Q: The target is the rpiR-type helix-turn-helix domain of Escherichia coli HexR: MNMLEKIQSQLEHLSKSERKVAEVILASPDNAIHSSIAAMALEANVSEPTVNRFCRSMDTRGFPDFKLHLAQSLANG

The starting binder is an antibody Fv: VH: QVQLVQSGAEVKKPGSSVKVSCKASGYTFTNAYISWVRQAPGQGLEYLGIISMRNGNTNYNEKFKGRVTITADKSTSTAYMELSSLRSEDTAVYYCARRNFFYYRGRNAEDVWGQGTMVTVSS VL: DVVMTQSPLSLPVTLGQPASISCRSSQSVVEFPFSVFLYWFQQRPGQSPRRLIYEASIRSSGVPDRFSGSGSGTDFTLKISRVEAEDVGVYYCMQYLHLPETFGQGTKLEIK

Modelled complex:
């Protein structure tokens, strides 16, 4: 499954804080793959644990793993 | 060349506030992060906080939470750091520095420092 | 917070001799496959810090090739192959993979 499609489909099920992460990523997926977890947390105005919780909600092991899956989805698109 | 130019030295009384500016010049990109770092005489570097120039979001060192406020003006490419309730131990050189958190085409984009602003707090 | 620990904190060196500075982080500052968020800064007396090394091992523009960085994971080293008088100053490692950005304590390099 395409990671961008997965994020979009799960928006209604994410917490308010996790949704902020999702929205930053959907707005600029290329920037998301190149961001440190610090940059993502700052851009979404959440904590780093919240970024990792979002990634686990997307069935990934954390932000590095999530970025690999996101990059694969962008390369296949 | 990207440069960060800071406002001039300040002498302040305890209990007052100081606001230091940091203006980016040259080929500065709006996706920059401006970090504020201070250095007391003879001491190491101490993080105060950071701001995203794109959206104004901030992170602060918990030690200074409630006393430090960092803001940005995108139209002038200027960041500001305000420290309130000054004490003598706040005497330091205050630096702004541009950070690049992104790996992108030009991932070696500059990580540059301002010239520093001496803030002296004396009674 | 990621704690950055430098060693030694004071480094007297004879001119022309090599110098080596260690930096250890309390957690990894590598985000494979994309990048290493470990940096080295030099602060000469009376000056602002300047970036010497980014991504642990890549020299910034204008930095002499006698400076080299290496390491991975949590363990990093800055080397100066032959120390010159202009190298006097304080050297800092830093990470900004995680908020807040954190610095090592600094290593003061002096000519003895």
């Amino acid at each position: 499954m395409n990671m961008l499609e997965k994020i979009q489909s799960q928006l209604e099920h994410l917490s308010k804080s996790e949704r902020k992460v999702a929205e930053v990523i959907l707005a600029s997926p290329d920037n998301a793959i190149h961001s440190s977890i610090a940059a993502m947390a700052l851009e979404a105005n959440v904590s780093e644990p919240t970024v990792n919780r979002f990634c686990r909600s997307m069935d990934t092991r954390g932000f590095p793993d999530f970025k690999l899956h996101l990059a694969q989805s962008l390369a296949n698109g | 060349q990207v440069q960060l130019v800071q406002s001039g030295a300040e002498v302040k009384k305890p209990g007052s506030s100081v606001k230091v500016s940091c203006k980016a010049s040259g080929y500065t990109f709006t996706n920059a992060y401006i970090s504020w770092v201070r250095q007391a005489p003879g001491q190491g570097l101490e993080y105060l906080g950071i701001i995203s120039m794109r959206n104004g979001n901030t992170n602060y060192n918990e030690k200074f939470k409630g006393r430090v406020t960092i803001t940005a003006d995108k139209s002038t490419s200027t960041a500001y750091m305000e420290l309130s309730s000054l004490r003598s131990e706040d005497t330091a050189v205050y630096y702004c520095a541009r950070r690049n958190f992104f790996y992108y085409r030009g991932r070696n984009a500059e990580d540059v420092w301002g010239q520093g602003t001496m803030v002296t707090v004396s009674s | 917070d990621v704690v950055m620990t430098q060693s030694p904190l004071s480094l007297p060196v004879t001119l022309g001799q090599p110098a080596s500075i260690s930096c250890r982080s309390s957690q990894s500052v590598v985000e494979f496959p994309f990048s290493v968020f470990l940096y080295w800064f030099q602060q000469r007396p009376g000056q602002s810090p300047r970036r010497l090394i980014y991504e642990a091992s890549i020299r910034s523009s204008g930095v002499p090739d006698r400076f080299s960085g290496s390491g991975s994971g949590t363990d990093f080293t800055l080397k100066i192959s032959r120390v010159e008088a202009e190298d006097v100053g304080v050297y800092y490692c830093m990470q900004y993979l995680h908020l807040p950005e954190t610095f090592g304590q600094g290593t003061k390099l002096e000519i003895k």

How does it sit?

A: Every structure and binding effect here is computed, not measured. Numbering runs sequentially along each chain; binder residues are marked heavy or light, and the rest are the target's.

Heavy CDR-H1 and CDR-H2 gather around target L42 and E43, while CDR-H3 lies against N31, H34, S35 and A39. The light chain reaches I33, S36, A38, E48 and the helix carrying K67.

Q: In the first round, does heavy R54Y compromise binding?

A: No, it is predicted to match the start, which remains our template, the best design so far. This CDR-H2 arginine forms a salt bridge with target E43, whereas tyrosine hardly reaches it. The bridge seems dispensable here, perhaps offset by new packing from heavy Y33 and heavy S52.

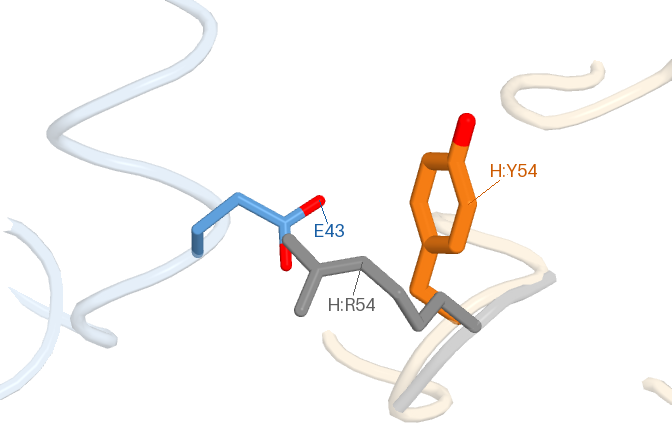
Heavy R54Y beside target E43, with the old side chain gray, the new one orange and target residues blue. Each close-up shows one of several predicted models, with close polar atoms joined by dashes; the discussion ignores those that don't recur across predictions.

Q: What consequence does heavy Y33L+F102L+Y103L have?

A: Predicted binding weakens. Heavy L33 still rests on L42 but lacks the hydroxyl to hydrogen-bond with E43. In CDR-H3, heavy 102 shifts from N31 and S35 to A39 and E43, and heavy 103, previously grazing H34, engages V24, N31, S35 and E43. These contacts apparently cannot replace three aromatic rings, though no single mutation can be blamed.

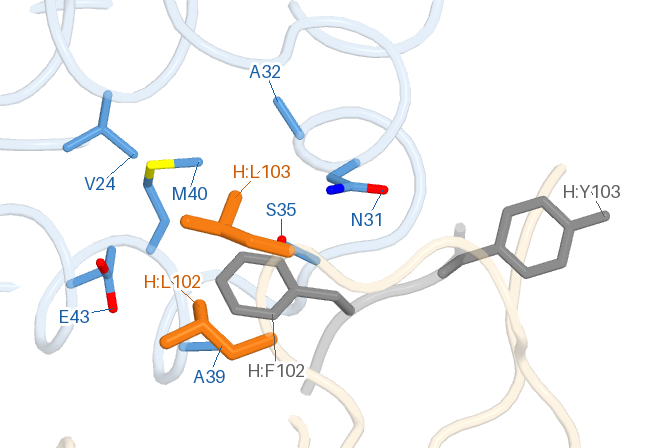
Heavy F102L+Y103L near target V24, N31, A39 and E43, with the old binder overlaid on the new pose.

Q: Say we combine heavy Y33L + light F37T. Gain, loss or no real change?

A: No real change is predicted, so the template stays. Heavy 33 again keeps L42 and loses its bond to E43, while the smaller light T37 nearly lets go of S36. Heavy Y103 picks up a hydrogen bond to E43, which may compensate.

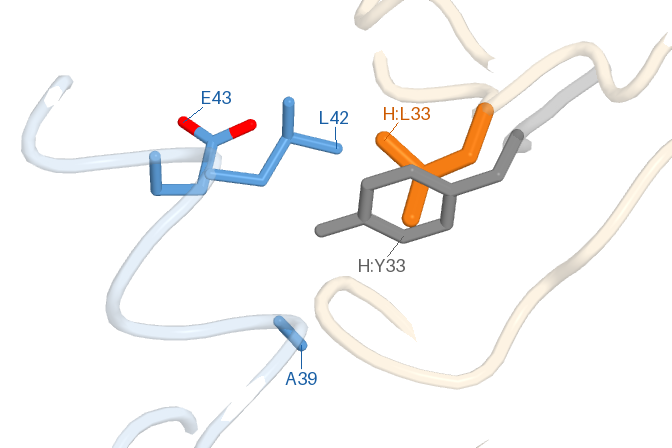
Heavy Y33L with target A39, L42 and E43.

Q: Does light F34M+L99V damage the interface?

A: No, modelled binding holds, though neither mutation is kept. Light 34 trades packing against I33 and K67 for H34. Light V99 preserves the leucine's contact with A38 and its hydrogen bond to E48, which uses the binder's backbone and so plausibly tolerates a smaller side chain.

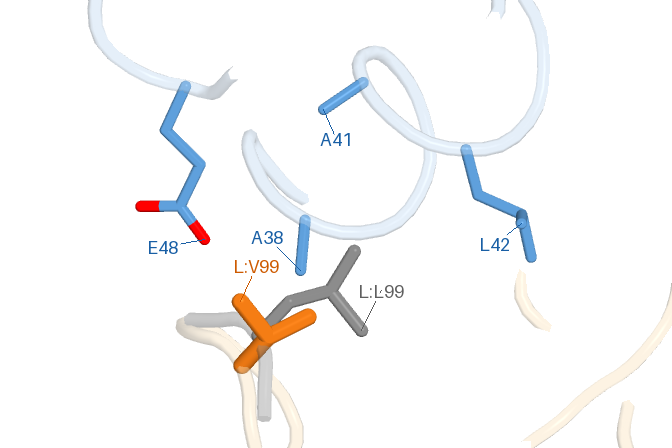
Light L99V with target A38, A41, L42 and E48.

Q: Does heavy G106P + light S35N+L97D lose or gain affinity?

A: It gains greatly in predicted affinity and becomes the template. In CDR-L1, light N35 hydrogen-bonds to K67, where serine has no lasting contact. In CDR-L3, light D97 gives up packing against S36 but keeps the backbone bond to A38. Heavy 106 has no stable contact either way, though proline may stiffen CDR-H3, where heavy Y103 and heavy R105 gain contacts. The three contributions cannot be separated.

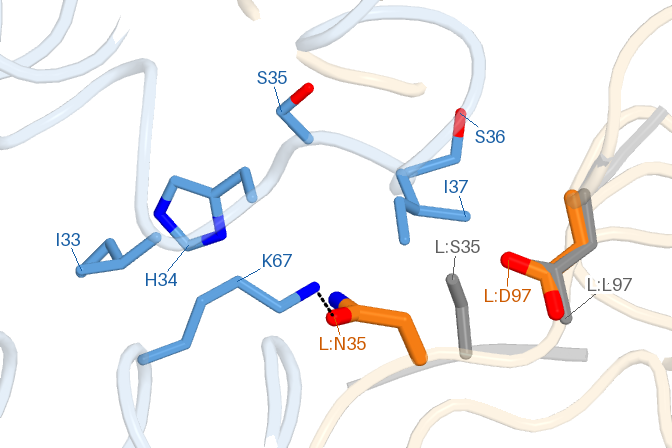
Light S35N+L97D with target S36, I37 and K67.

Q: Does heavy T58M + light P33Y+F37H compromise binding relative to that template?

A: Yes, severely, in the prediction. Heavy 58 only skims L42 either way. Light Y33 presses more closely on L68, while light H37 keeps S36 but loses target S35. Heavy-chain hydrogen bonds to E43 and H34 also vanish, suggesting that the disturbance spreads across the interface.

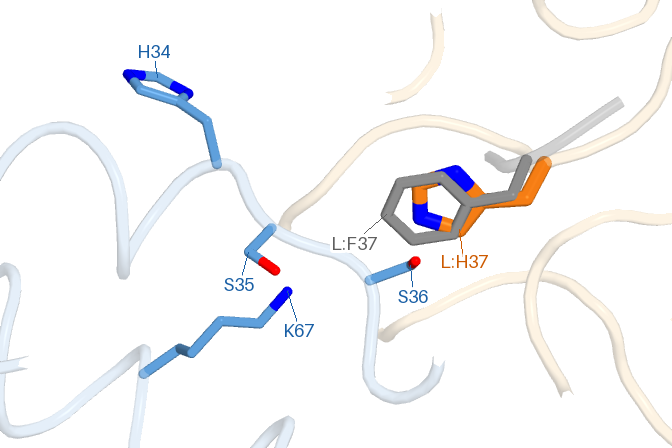
Light F37H with target H34, S35, S36 and K67.

Q: What does heavy Y103P do to binding?

A: Predicted binding becomes slightly stronger, and the mutation joins the template. Tyrosine lies against N31 and E43; proline meets N31, H34 and S35. Nearby, heavy F101 gains A38 and L42, and heavy R107 forms a salt bridge with D30. Proline's restricted backbone may seat the loop better, although some contacts elsewhere are lost.

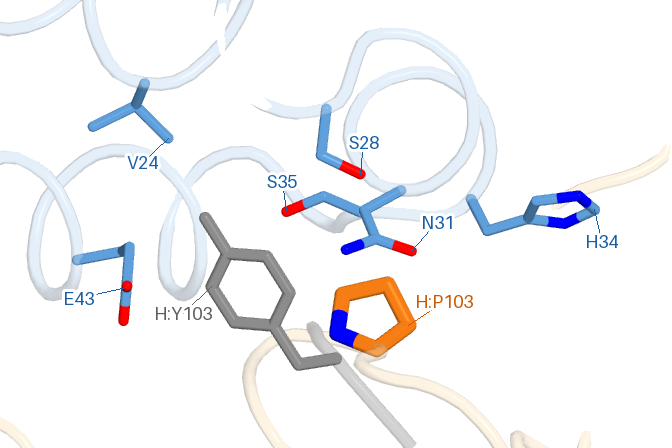
Heavy Y103P with target N31, H34, S35 and E43.

Q: Suppose we introduce heavy F102L + light H98R. Gain, loss or neither?

A: A large predicted loss. In this template, heavy F102 nestles among V24, N31, S35, A39, M40 and E43; leucine retains only N31. Light R98 turns a hydrogen bond with E48 into a salt bridge and adds I37. That looks favorable, making the missing ring the likelier cause, though this round does not isolate it.

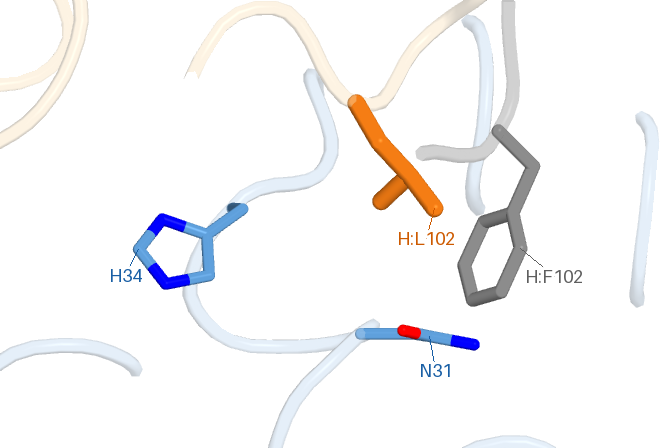
Heavy F102L near target N31 and H34, with the old binder overlaid on the new pose.

Q: Does heavy R54K harm the interface?

A: Yes, computed binding suffers slightly. Lysine keeps the salt bridge to E43, but heavy N57 loses its bond to that residue's backbone, and heavy R107 its bond to N31. Since tyrosine is tolerated here in the starting design, these indirect losses may matter more than charge.

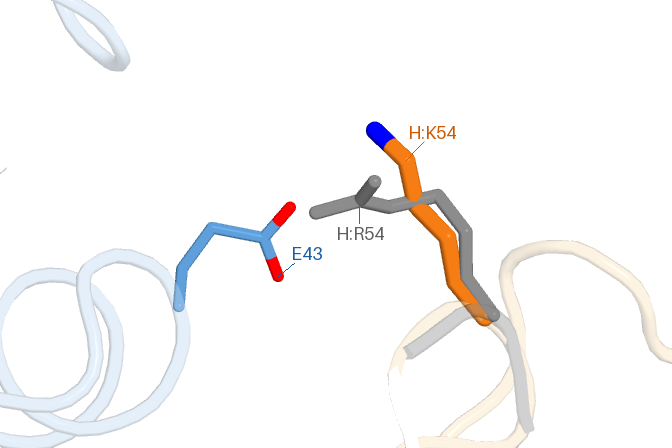
Heavy R54K with target E43.

Q: Does affinity rise or fall with heavy S52N+N55K?

A: Predicted affinity rises slightly, and both mutations enter the template. Neither CDR-H2 position does much beforehand. Now heavy N52 hydrogen-bonds to E43, while heavy K55 lies along it, bonds to its backbone and forms a salt bridge. Longer hydrogen-bond donors plausibly suit this acidic spot, although heavy P103 slips off H34 and S35.

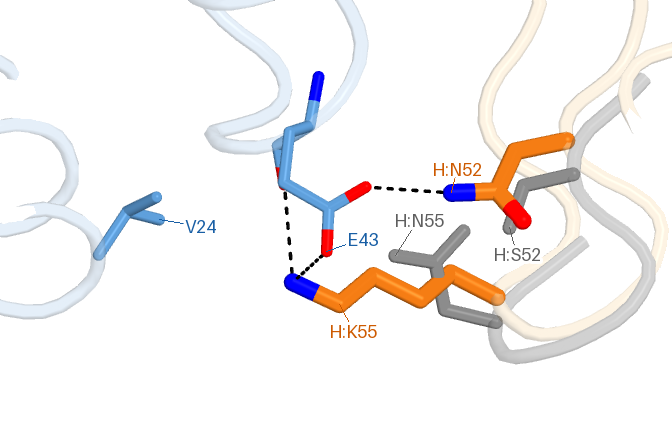
Heavy S52N+N55K with target V24 and E43.

Q: Does heavy P103S compromise binding?

A: Probably, though the prediction is uncertain, and the template stays. Proline rests against N31, which serine only brushes. A more flexible loop could be the cost, despite new contacts from heavy Y104.

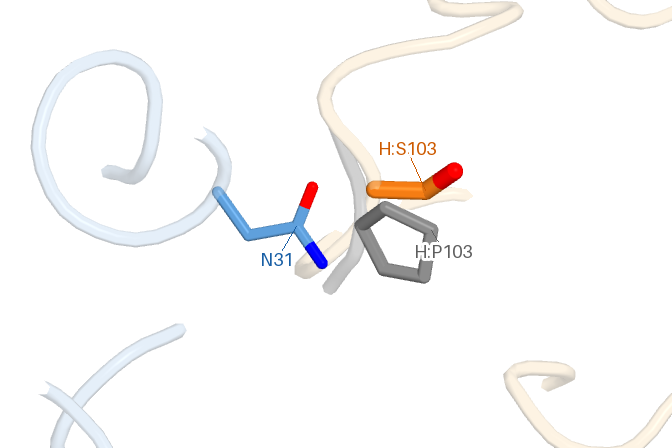
Heavy P103S with target N31.

Q: What is the consequence of heavy F102Y?

A: Binding is predicted to weaken. Phenylalanine contacts V24, N31, S35, M40 and E43, while tyrosine keeps just N31. The only chemical difference is a hydroxyl, which suggests that this snug, partly hydrophobic site cannot accommodate a polar tip.

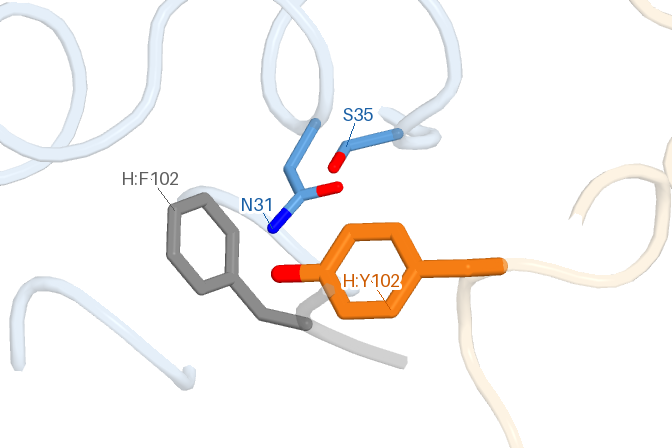
Heavy F102Y near target N31 and S35, with the old binder overlaid on the new pose.

Q: Say we make heavy N57S+N59I+P103K. Gain, loss or no change?

A: A large loss in modelled binding. Heavy N57 bonds to the backbone of L42 and E43 and leans on N45; serine, perhaps too short, merely grazes N45. Heavy I59 adds packing against L42, but heavy K103 largely leaves N31. Heavy N52, heavy R54 and heavy K55 each lose a bond to E43, so the combination appears to unravel that polar network.

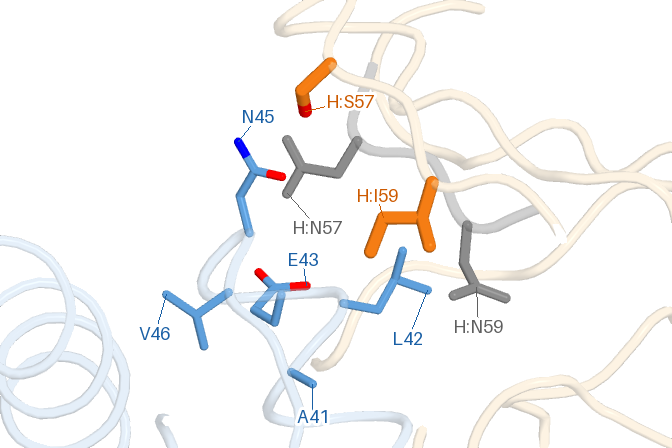
Heavy N57S+N59I with target L42, E43 and N45.

Q: Would heavy Y33R+K55Y+F102K damage the interface?

A: Yes, binding is expected to suffer greatly. Heavy R33 keeps L42 but drops the hydrogen bond to E43. Heavy Y55 still touches E43, without lysine's salt bridge or backbone bond. Heavy K102 scarcely reaches N31 and S35, its charge probably ill suited to the ring's site by V24 and M40. Any of these could contribute.

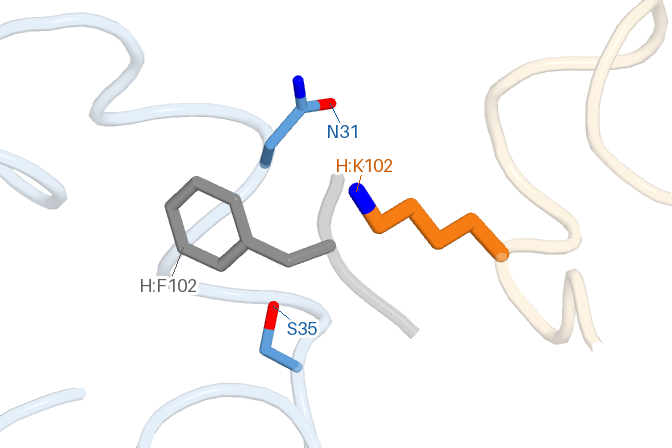
Heavy F102K near target N31 and S35, with the old binder overlaid on the new pose.

Q: Which design is best overall?

A: The one carrying heavy S52N+N55K+Y103P+G106P + light S35N+L97D. It has a confidently modelled interface and is predicted to bind far better than the start: VH: QVQLVQSGAEVKKPGSSVKVSCKASGYTFTNAYISWVRQAPGQGLEYLGIINMRKGNTNYNEKFKGRVTITADKSTSTAYMELSSLRSEDTAVYYCARRNFFPYRPRNAEDVWGQGTMVTVSS VL: DVVMTQSPLSLPVTLGQPASISCRSSQSVVEFPFNVFLYWFQQRPGQSPRRLIYEASIRSSGVPDRFSGSGSGTDFTLKISRVEAEDVGVYYCMQYDHLPETFGQGTKLEIK

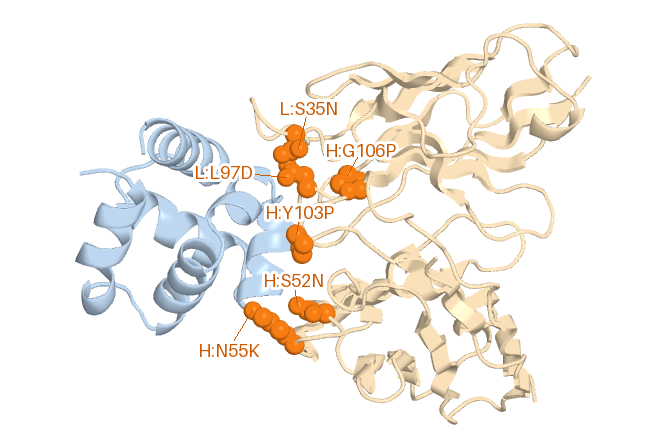
The whole final complex, with the target pale blue, the binder pale orange and side chains that differ from the start as orange spheres.

Q: What does this target want from a binder?

A: The predictions favor hydrogen-bond donors and positive charge around target E43, supplied by heavy Y33, N52, R54, K55 and N57, with hydrophobic heavy I50 and F101 covering target L42. In CDR-H3, they favor phenylalanine at heavy 102 and, more mildly, proline at heavy 103.

Acidic light E31 and aromatic light F34 meet K67, while CDR-L3 holds A38 and E48, partly through its backbone. The largest predicted gain comes with heavy P106, light N35 and light D97 together, so they are best kept as a set.

The predictions argue against making heavy 102 smaller, hydroxylated or charged, and against combinations that strip several bonds from E43, even when they add contacts elsewhere.